Side-chain changes in a minibinder for a phage transcriptional regulator

The target, a phage transcriptional regulator from Enterobacterales or possibly one domain of it, has the sequence: MSPVQFCKQLNGVNINQVNLFLESRHFLYDAEKDIYKSYVWRVHAYARDKYLTESPYIATTGFRQRQCYKIVLLKKGASWLYQQYLKGKLPMKKDWNGEFTHDKYSQVA

The starting binder, an 83-residue helical protein, has the sequence: MSEEEKELEDILEDLLEILIDLTVEAIKSAKSEEEKERVLDAGIEALAAIIEIVFEKIGNEEREFEVFDEAMDKLMERAKKAQ

Predicted structure:
């Protein structure tokens, strides 16, 4: 599950800003460094394999193949990210109603 | 929290201040933006390692995150002012 996919379960989070938030906390960095105006997210060493990990895959564009990475949220990272949510530190939508809820995705047994 | 755990956090806070100061001084001495980034990354890795070691002993993940977030905020703010 990516950080964005996790935050979709949290009421009011601005999912378009999640990776930028993680960059601001020094969890992610943009490997392209403004070369192509698109983000290629990578995990910083201190967070790698503890909060986040990288899932490599091969992307095909025309006749070219290149190494790409999907950002994967680990258990410790999910705990930290949820704590940021409860403390009101995550980027929120402008029309957010101010409620912190997360049980809309999970089935109540 | 026990009195012993509180004393460990106090000692940790003192060590984190020293580490932050050392990292900022190394950033001031750096000769390129690439070197400043490498120094900052190394400082953050050291902060994370020390905090993790202490909180493995204490066993309080919520408090570990609070201490790490605060230390990170201090380092980033001071590093920004050093430029």
């Amino acid at each position: 599950m990516s950080p964005v996919q996790f935050c979709k379960q949290l009421n009011g989070v601005n999912i378009n800003q999640v990776n930028l938030f993680l960059e601001s906390r020094h969890f992610l960095y943009d490997a392209e460094k403004d070369i192509y105006k698109s983000y290629v997210w990578r995990v910083h060493a201190y967070a790698r394999d503890k909060y986040l990990t990288e899932s490599p895959y091969i992307a095909t564009t025309g006749f070219r193949q290149r190494q790409c990475y999907k950002i994967v949220l680990l258990k410790k990272g999910a705990s930290w990210l949820y704590q940021q949510y409860l403390k009101g530190k995550l980027p929120m939508k402008k029309d957010w109603n101010g409620e912190f809820t997360h049980d809309k995705y999970s089935q109540v047994a | 929290m026990s009195e012993e755990e509180k004393e460990l956090e106090d000692i940790l806070e003192d060590l984190l201040e020293i580490l932050i100061d050392l990292t900022v001084e190394a950033i001031k001495s750096a000769k390129s933006e690439e070197e400043k980034e490498r120094v900052l990354d190394a400082g953050i890795e050291a902060l994370a390692a020390i905090i993790e070691i202490v909180f493995e002993k204490i066993g309080n993940e919520e408090r570990e995150f609070e201490v790490f977030d605060e230390a990170m905020d201090k380092l980033m703010e001071r590093a920004k002012k050093a430029q």

The site on the target combines aromatic residues (His26, Phe27, His44, Tyr46, Tyr51 and Trp80) with basic ones (Arg25, Lys50, Lys76 and Lys87) and the polar Ser79, Gln83 and Gln84. The binder meets it with helices 2 and 3. All structures and outcomes here are computed predictions, and no binding was measured. Each variant is made from, and compared with, the best design so far, called the reference. Mutations always refer to the binder.

Variant Ile44Met + Glu52Asp has lower predicted affinity than the reference. Both positions lie in helix 2. Methionine packs against the target's His26 and Tyr46 as isoleucine does, and aspartate keeps the salt bridge to the target's Lys50 while adding one to Lys76. Elsewhere, the binder's Asp69 loses a backbone hydrogen bond with the target's Arg25, so the shorter acid or the more flexible methionine may disturb the fit. The starting design remains the reference.

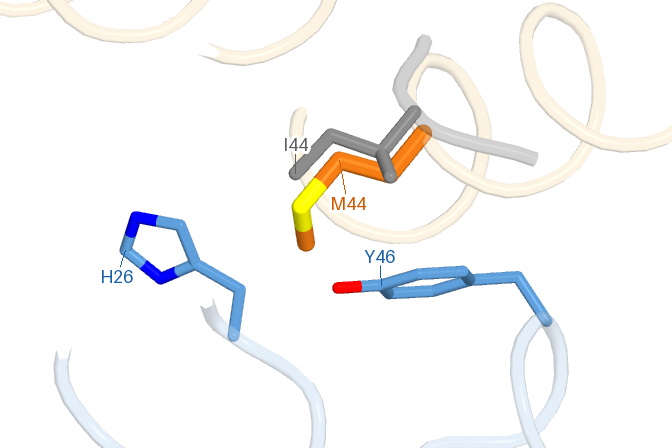
Ile44Met beside the target's His26 and Tyr46, with the old side chain in gray, the new one in orange and target residues in blue. Here and below, any dashes link polar atoms that lie close in one sampled model; the text counts only contacts that most of the models share.

The binder with Glu37Trp + Asp69Glu is predicted to underperform the reference by a wide margin. In the reference, Glu37 of helix 2 pairs with the target's Lys33, while Asp69 of helix 3 forms a salt bridge with Arg25 and hydrogen bonds with Trp80 and Gln84. The variant cannot be placed reliably on the target. Lengthening Asp69 could upset its polar network, but the bulky, uncharged tryptophan may also be responsible.

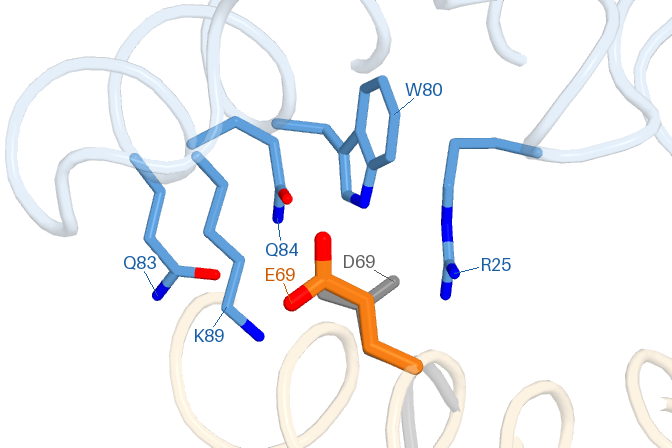
Asp69Glu, laid onto the reference pose, with the target's Arg25, Trp80, Gln83, Gln84 and Lys89.

Helix 3 receives Phe65Leu + Glu66Gln, and the predicted outcome is a decline in binding. Phe65 lies among the target's Tyr51, Lys76, Ser79, Trp80 and Gln83, and the smaller leucine no longer reaches Gln83. Neutral Gln66 gives up the salt bridge to the target's Lys87 and only grazes Gln83. The binder's Asp69 picks up the target's Lys87 and Lys89, and its Phe68 meets Tyr51, apparently without making up the loss.

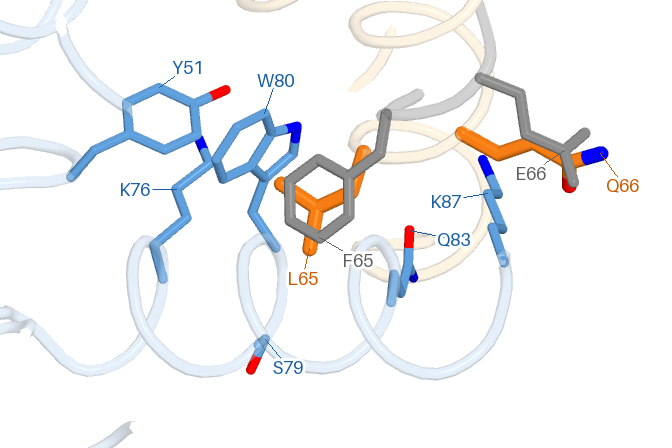
Phe65Leu + Glu66Gln with the target's Tyr51, Lys76, Ser79, Trp80, Gln83 and Lys87.

For variant Ala48Glu + Glu64Ile, predicted affinity is far lower, and no dependable bound structure emerges. Ala48, in helix 2, normally rests on the target's Tyr46, and Glu64, in helix 3, pairs with its Lys76. The variant thus puts a charge against an aromatic surface and removes one from beside a lysine. Either could be costly.

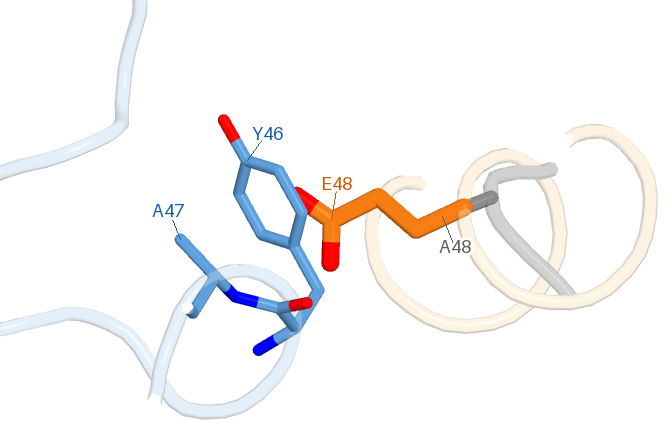
Ala48Glu, laid onto the reference pose, beside the target's Tyr46 and Ala47.

The binder with Phe65His alone is predicted to fall far short of the reference. Histidine still packs against the target's Lys76, Trp80 and Gln83 but loses Tyr51 and Ser79, although the binder's Glu61 gains a hydrogen bond to that serine. This single mutation suggests that a ring is not sufficient here: the pocket seems to need the size and nonpolar character of phenylalanine.

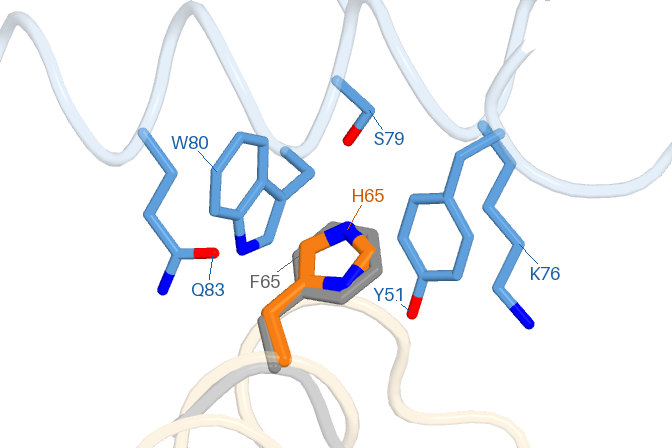
Phe65His among the target's Tyr51, Lys76, Ser79, Trp80 and Gln83.

Helix 2 receives Leu40Phe + Ala48Phe, and the predicted outcome is an improvement. Leu40 only brushes the target's His26, whereas Phe40 packs against it. Ala48 contacts Tyr46 alone, whereas Phe48 also reaches the target's Phe27, Ala47 and Tyr51. The binder's Phe68 loses contact with Tyr46. The new rings probably cover aromatic surface that the smaller residues left open, though their separate contributions are unknown. This variant becomes the reference.

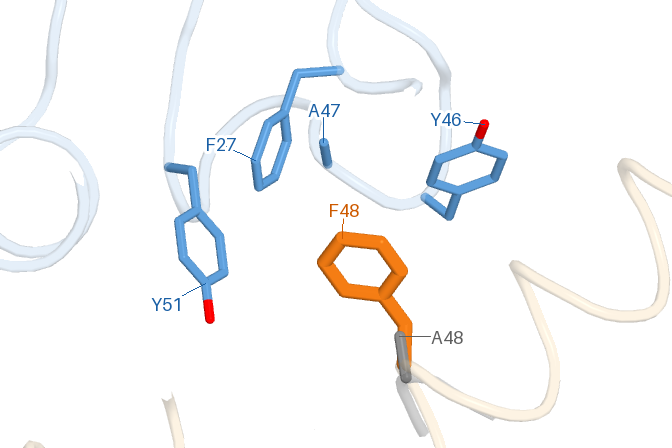
Ala48Phe with the target's Phe27, Tyr46, Ala47 and Tyr51.

Variant Glu52Asp + Met72Ile has much lower predicted affinity than the new reference. Aspartate keeps both the packing and the salt bridge with the target's Lys50. In helix 3, Met72 lies against the target's His26, but isoleucine contacts Arg25 instead. The shorter, branched side chain may be unable to reach the histidine, although Glu52Asp has now appeared in two unfavorable variants and cannot be cleared.

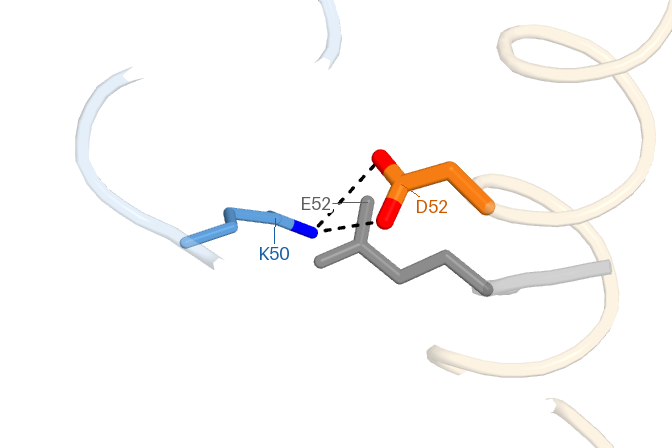
Glu52Asp beside the target's Lys50.

The binder with Asp41Asn + Glu62Gln + Met76Lys is predicted to bind less well than the reference. Position 41, in helix 2, stays in marginal contact with the target's His44 and Tyr46. In helix 3, Gln62 loses the backbone hydrogen bond with the target's Gln83. The new lysine trades methionine's packing on the target's His26 for a hydrogen bond to the Ser24 backbone, bringing its positive charge near Arg25. Repulsion may contribute, as may the binder's Ile44 losing contact with His26.

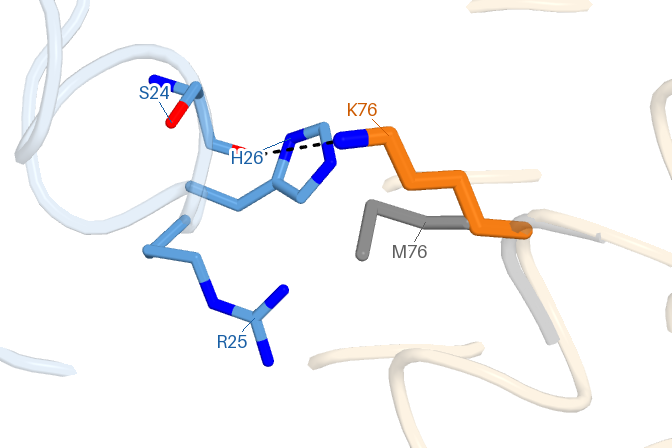
Met76Lys near the target's Ser24, Arg25 and His26.

The next change is Ile44Val + Phe65Met, and predicted binding declines. Valine keeps the target's Tyr46 but no longer reaches His26. Methionine keeps the target's Lys76, Ser79 and Trp80 but loses Tyr51 and Gln83. Both replacements are hydrophobic, so the likely problem is that they fill less of the available space.

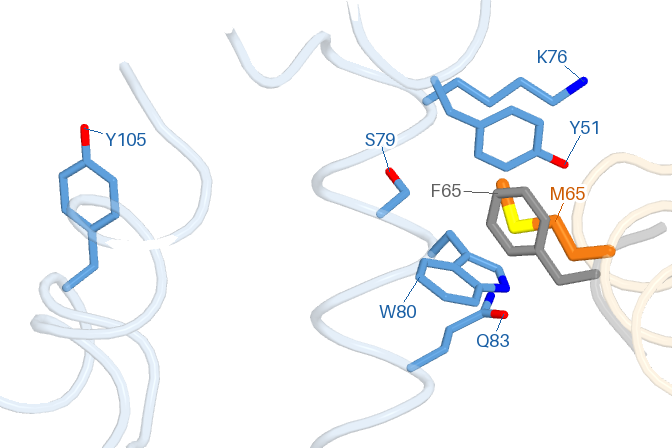
Phe65Met with the target's Tyr51, Lys76, Ser79, Trp80, Gln83 and Tyr105.

Variant Asp41Leu + Glu45Ala + Ala49Asn, all in helix 2, has higher predicted affinity. Leucine packs on the target's His44, which aspartate scarcely touches. Alanine preserves the contact with the target's Tyr46, and Asn49 comes lightly against Lys50, where alanine has no lasting contact. Removing two acids from beside aromatic residues plausibly makes this surface easier to bury, even though the binder's Asp69 loses its salt bridge to the target's Arg25. All three mutations are carried forward together.

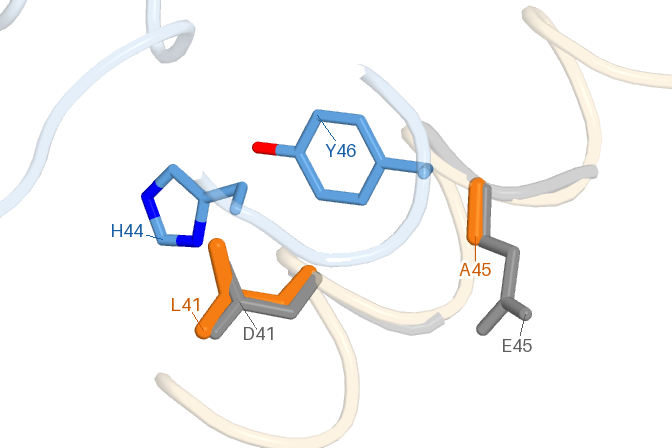
Asp41Leu + Glu45Ala beside the target's His44 and Tyr46.

The binder with Glu61Asp + Glu64His + Met76Ile, all in helix 3, is predicted to underperform this reference. Asp61 loses faint contacts with the target's Lys76 and Ser79, and His64 cannot maintain the salt bridge to that lysine. The binder's Glu52 pairs with it instead, abandoning the target's Lys50. Since Ile76 still packs on the target's His26, the disrupted charge pairing is the more evident explanation.

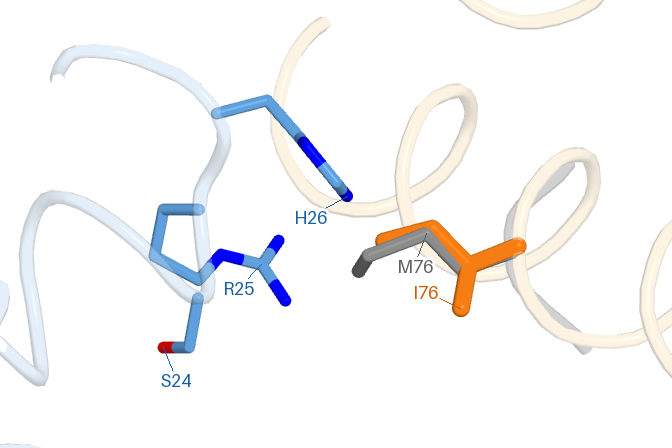
Met76Ile near the target's Ser24, Arg25 and His26.

With Ala45Val + Phe68Ile, the predicted outcome is a decline. Valine contacts the target's Tyr46 as alanine does. In helix 3, isoleucine gives up the packing of Phe68 on the target's Phe27 and only skims Tyr51. The binder's Asp69 regains its salt bridge to the target's Arg25, while Phe48 loses contact with Ala47. Both new residues are beta-branched, which helices tend to disfavor, but the contacts do not settle the cause.

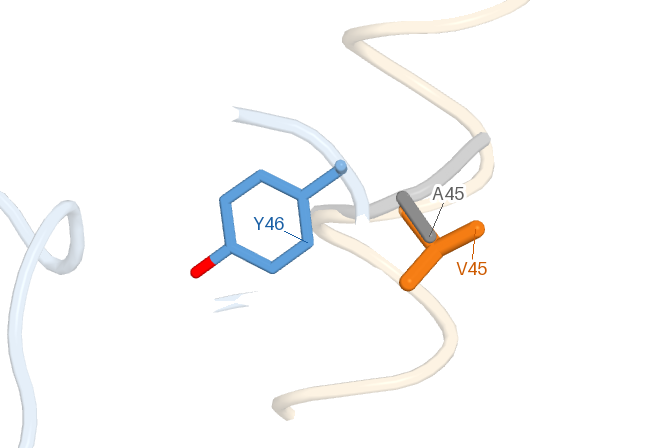
Ala45Val beside the target's Tyr46.

Variant Phe68Leu has higher predicted affinity than the reference. Leucine makes only slight contact with the target's Phe27 and Tyr51, so direct packing does not explain the gain. The binder's Asp69 recovers its salt bridge to the target's Arg25 and Met72 also packs on that arginine, while Phe48 loses contact with Ala47. A smaller residue may let its neighbors settle, but the salt bridge cannot be the whole story, since it also returns in the Ile68 variant. Phe68Leu joins the reference.

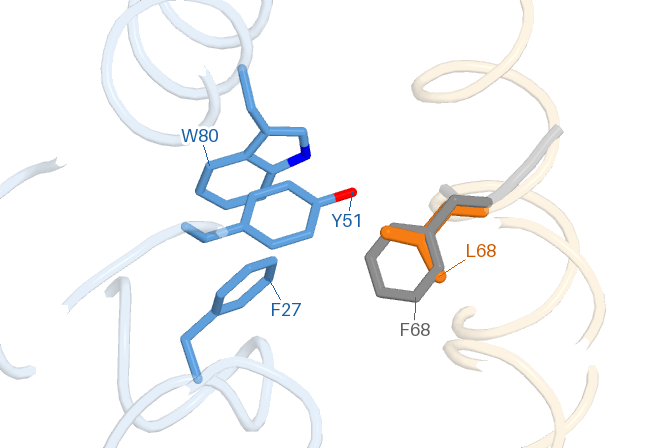
Phe68Leu with the target's Phe27, Tyr51 and Trp80.

The binder with Met72Tyr + Asp73Glu is predicted to bind far more weakly. Tyrosine keeps the packing on the target's Arg25 and His26 and adds hydrogen bonds to His26 and the Ser24 backbone. Glu73, however, loses the salt bridge to Arg25. Other links also disappear: from the binder's Glu66 to Lys87, from Asp69 to Arg25 by backbone hydrogen bond, and from Met76 to His26. The larger side chains may shift helix 3, costing more than the new bonds provide.

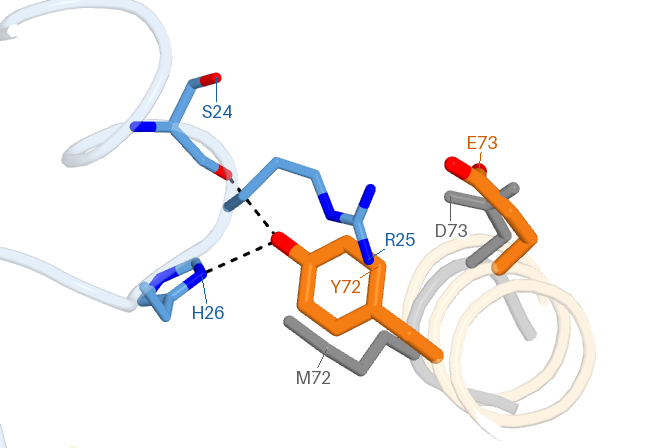
Met72Tyr + Asp73Glu with the target's Ser24, Arg25 and His26.

Helix 3 receives Phe65Thr + Met72Ser + Met76Tyr, and the predicted outcome is a steep decline, with no trustworthy pose. Small polar residues replace the phenylalanine beside the target's Trp80 and the methionine on its Arg25 and His26, while a bulky ring replaces the other methionine on His26. Lost hydrophobic packing is a reasonable, though unproven, explanation.

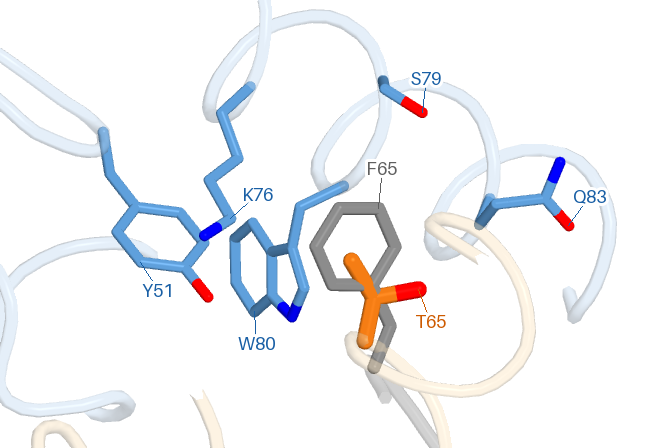
Phe65Thr with the target's Tyr51, Lys76, Ser79, Trp80 and Gln83.

Variant Phe65Glu + Asp69Ser + Met76Asn has far lower predicted affinity. Glu65 hydrogen-bonds to the target's Ser79 and Gln83 but no longer packs on Tyr51 or Lys76. Ser69 retains the bonds to the target's Trp80 and Gln84 but loses Arg25, and Asn76 exchanges packing on His26 for a hydrogen bond. The salt bridge from the binder's Glu66 to the target's Lys87 also goes. Polar groups must shed water to bind, so their new bonds probably repay little of what is lost.

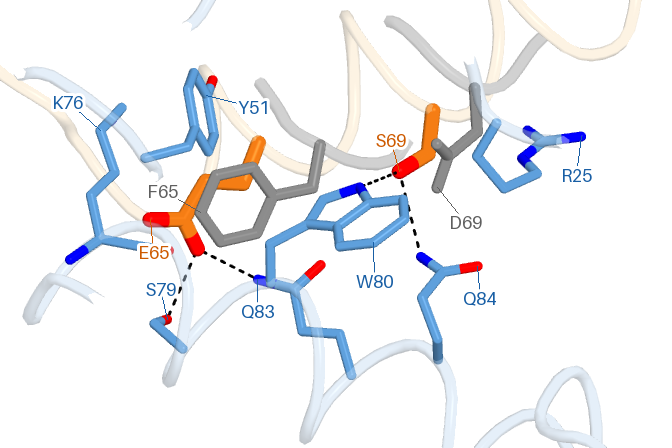
Phe65Glu + Asp69Ser with the target's Arg25, Tyr51, Lys76, Ser79, Trp80, Gln83 and Gln84.

The binder with Glu37Pro + Phe65Ile + Asp73Ala is predicted to underperform the reference. Position 37 has no stable target contact in either design, though proline could strain helix 2. Ile65 misses the target's Tyr51 and Lys76, and Ala73 cannot pair with Arg25. The binder's Glu62, Glu66 and Asp69 also lose polar links. Some packing appears elsewhere, including Leu68 on the target's Tyr51, but seemingly too little to compensate.

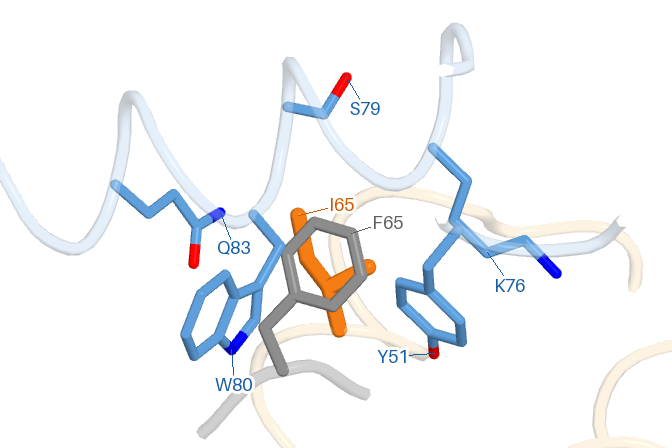
Phe65Ile with the target's Tyr51, Lys76, Ser79, Trp80 and Gln83.

The best design therefore carries Leu40Phe + Asp41Leu + Glu45Ala + Ala48Phe + Ala49Asn + Phe68Leu. It is predicted to bind far better than the starting design, with a confidently modelled interface, and has the sequence: MSEEEKELEDILEDLLEILIDLTVEAIKSAKSEEEKERVFLAGIAALFNIIEIVFEKIGNEEREFEVLDEAMDKLMERAKKAQ

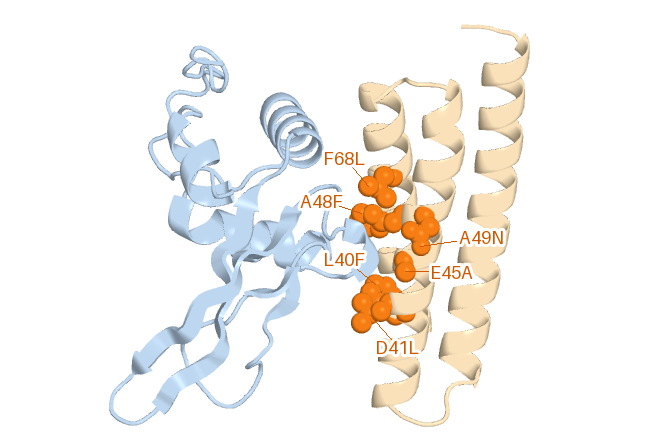
The final complex, with the target in pale blue, the binder in pale orange and side chains that differ from the start as orange spheres.

Against this target, the predictions favor a largely nonpolar face on binder helix 2: Phe40 and Ile44 on the target's His26, Leu41 on His44, Ala45 on Tyr46, and Phe48 across Phe27, Tyr46 and Tyr51. At its edge, the binder's Asn49 and Glu52 make a hydrogen bond and a salt bridge, respectively, with the target's Lys50. On helix 3 they favor Phe65 in the pocket beside the target's Trp80, leucine rather than phenylalanine at 68, and methionines at 72 and 76 against the target's His26. Acids complete the interface, with the binder's Glu64 facing Lys76, Glu66 facing Lys87, and Asp69 and Asp73 facing Arg25, while Asp69 also bonds to Trp80 and Gln84.

The predictions most directly discourage replacing Phe65 with a smaller, more polar ring, and every other replacement tried there also belongs to a less favorable variant. With less certainty, because the mutations come in groups, they argue against replacing Ile44 or Met72, putting an acid at 48 or a positive charge near the target's Arg25, changing the length or charge of the paired acids, and trading hydrophobic packing for hydrogen bonds.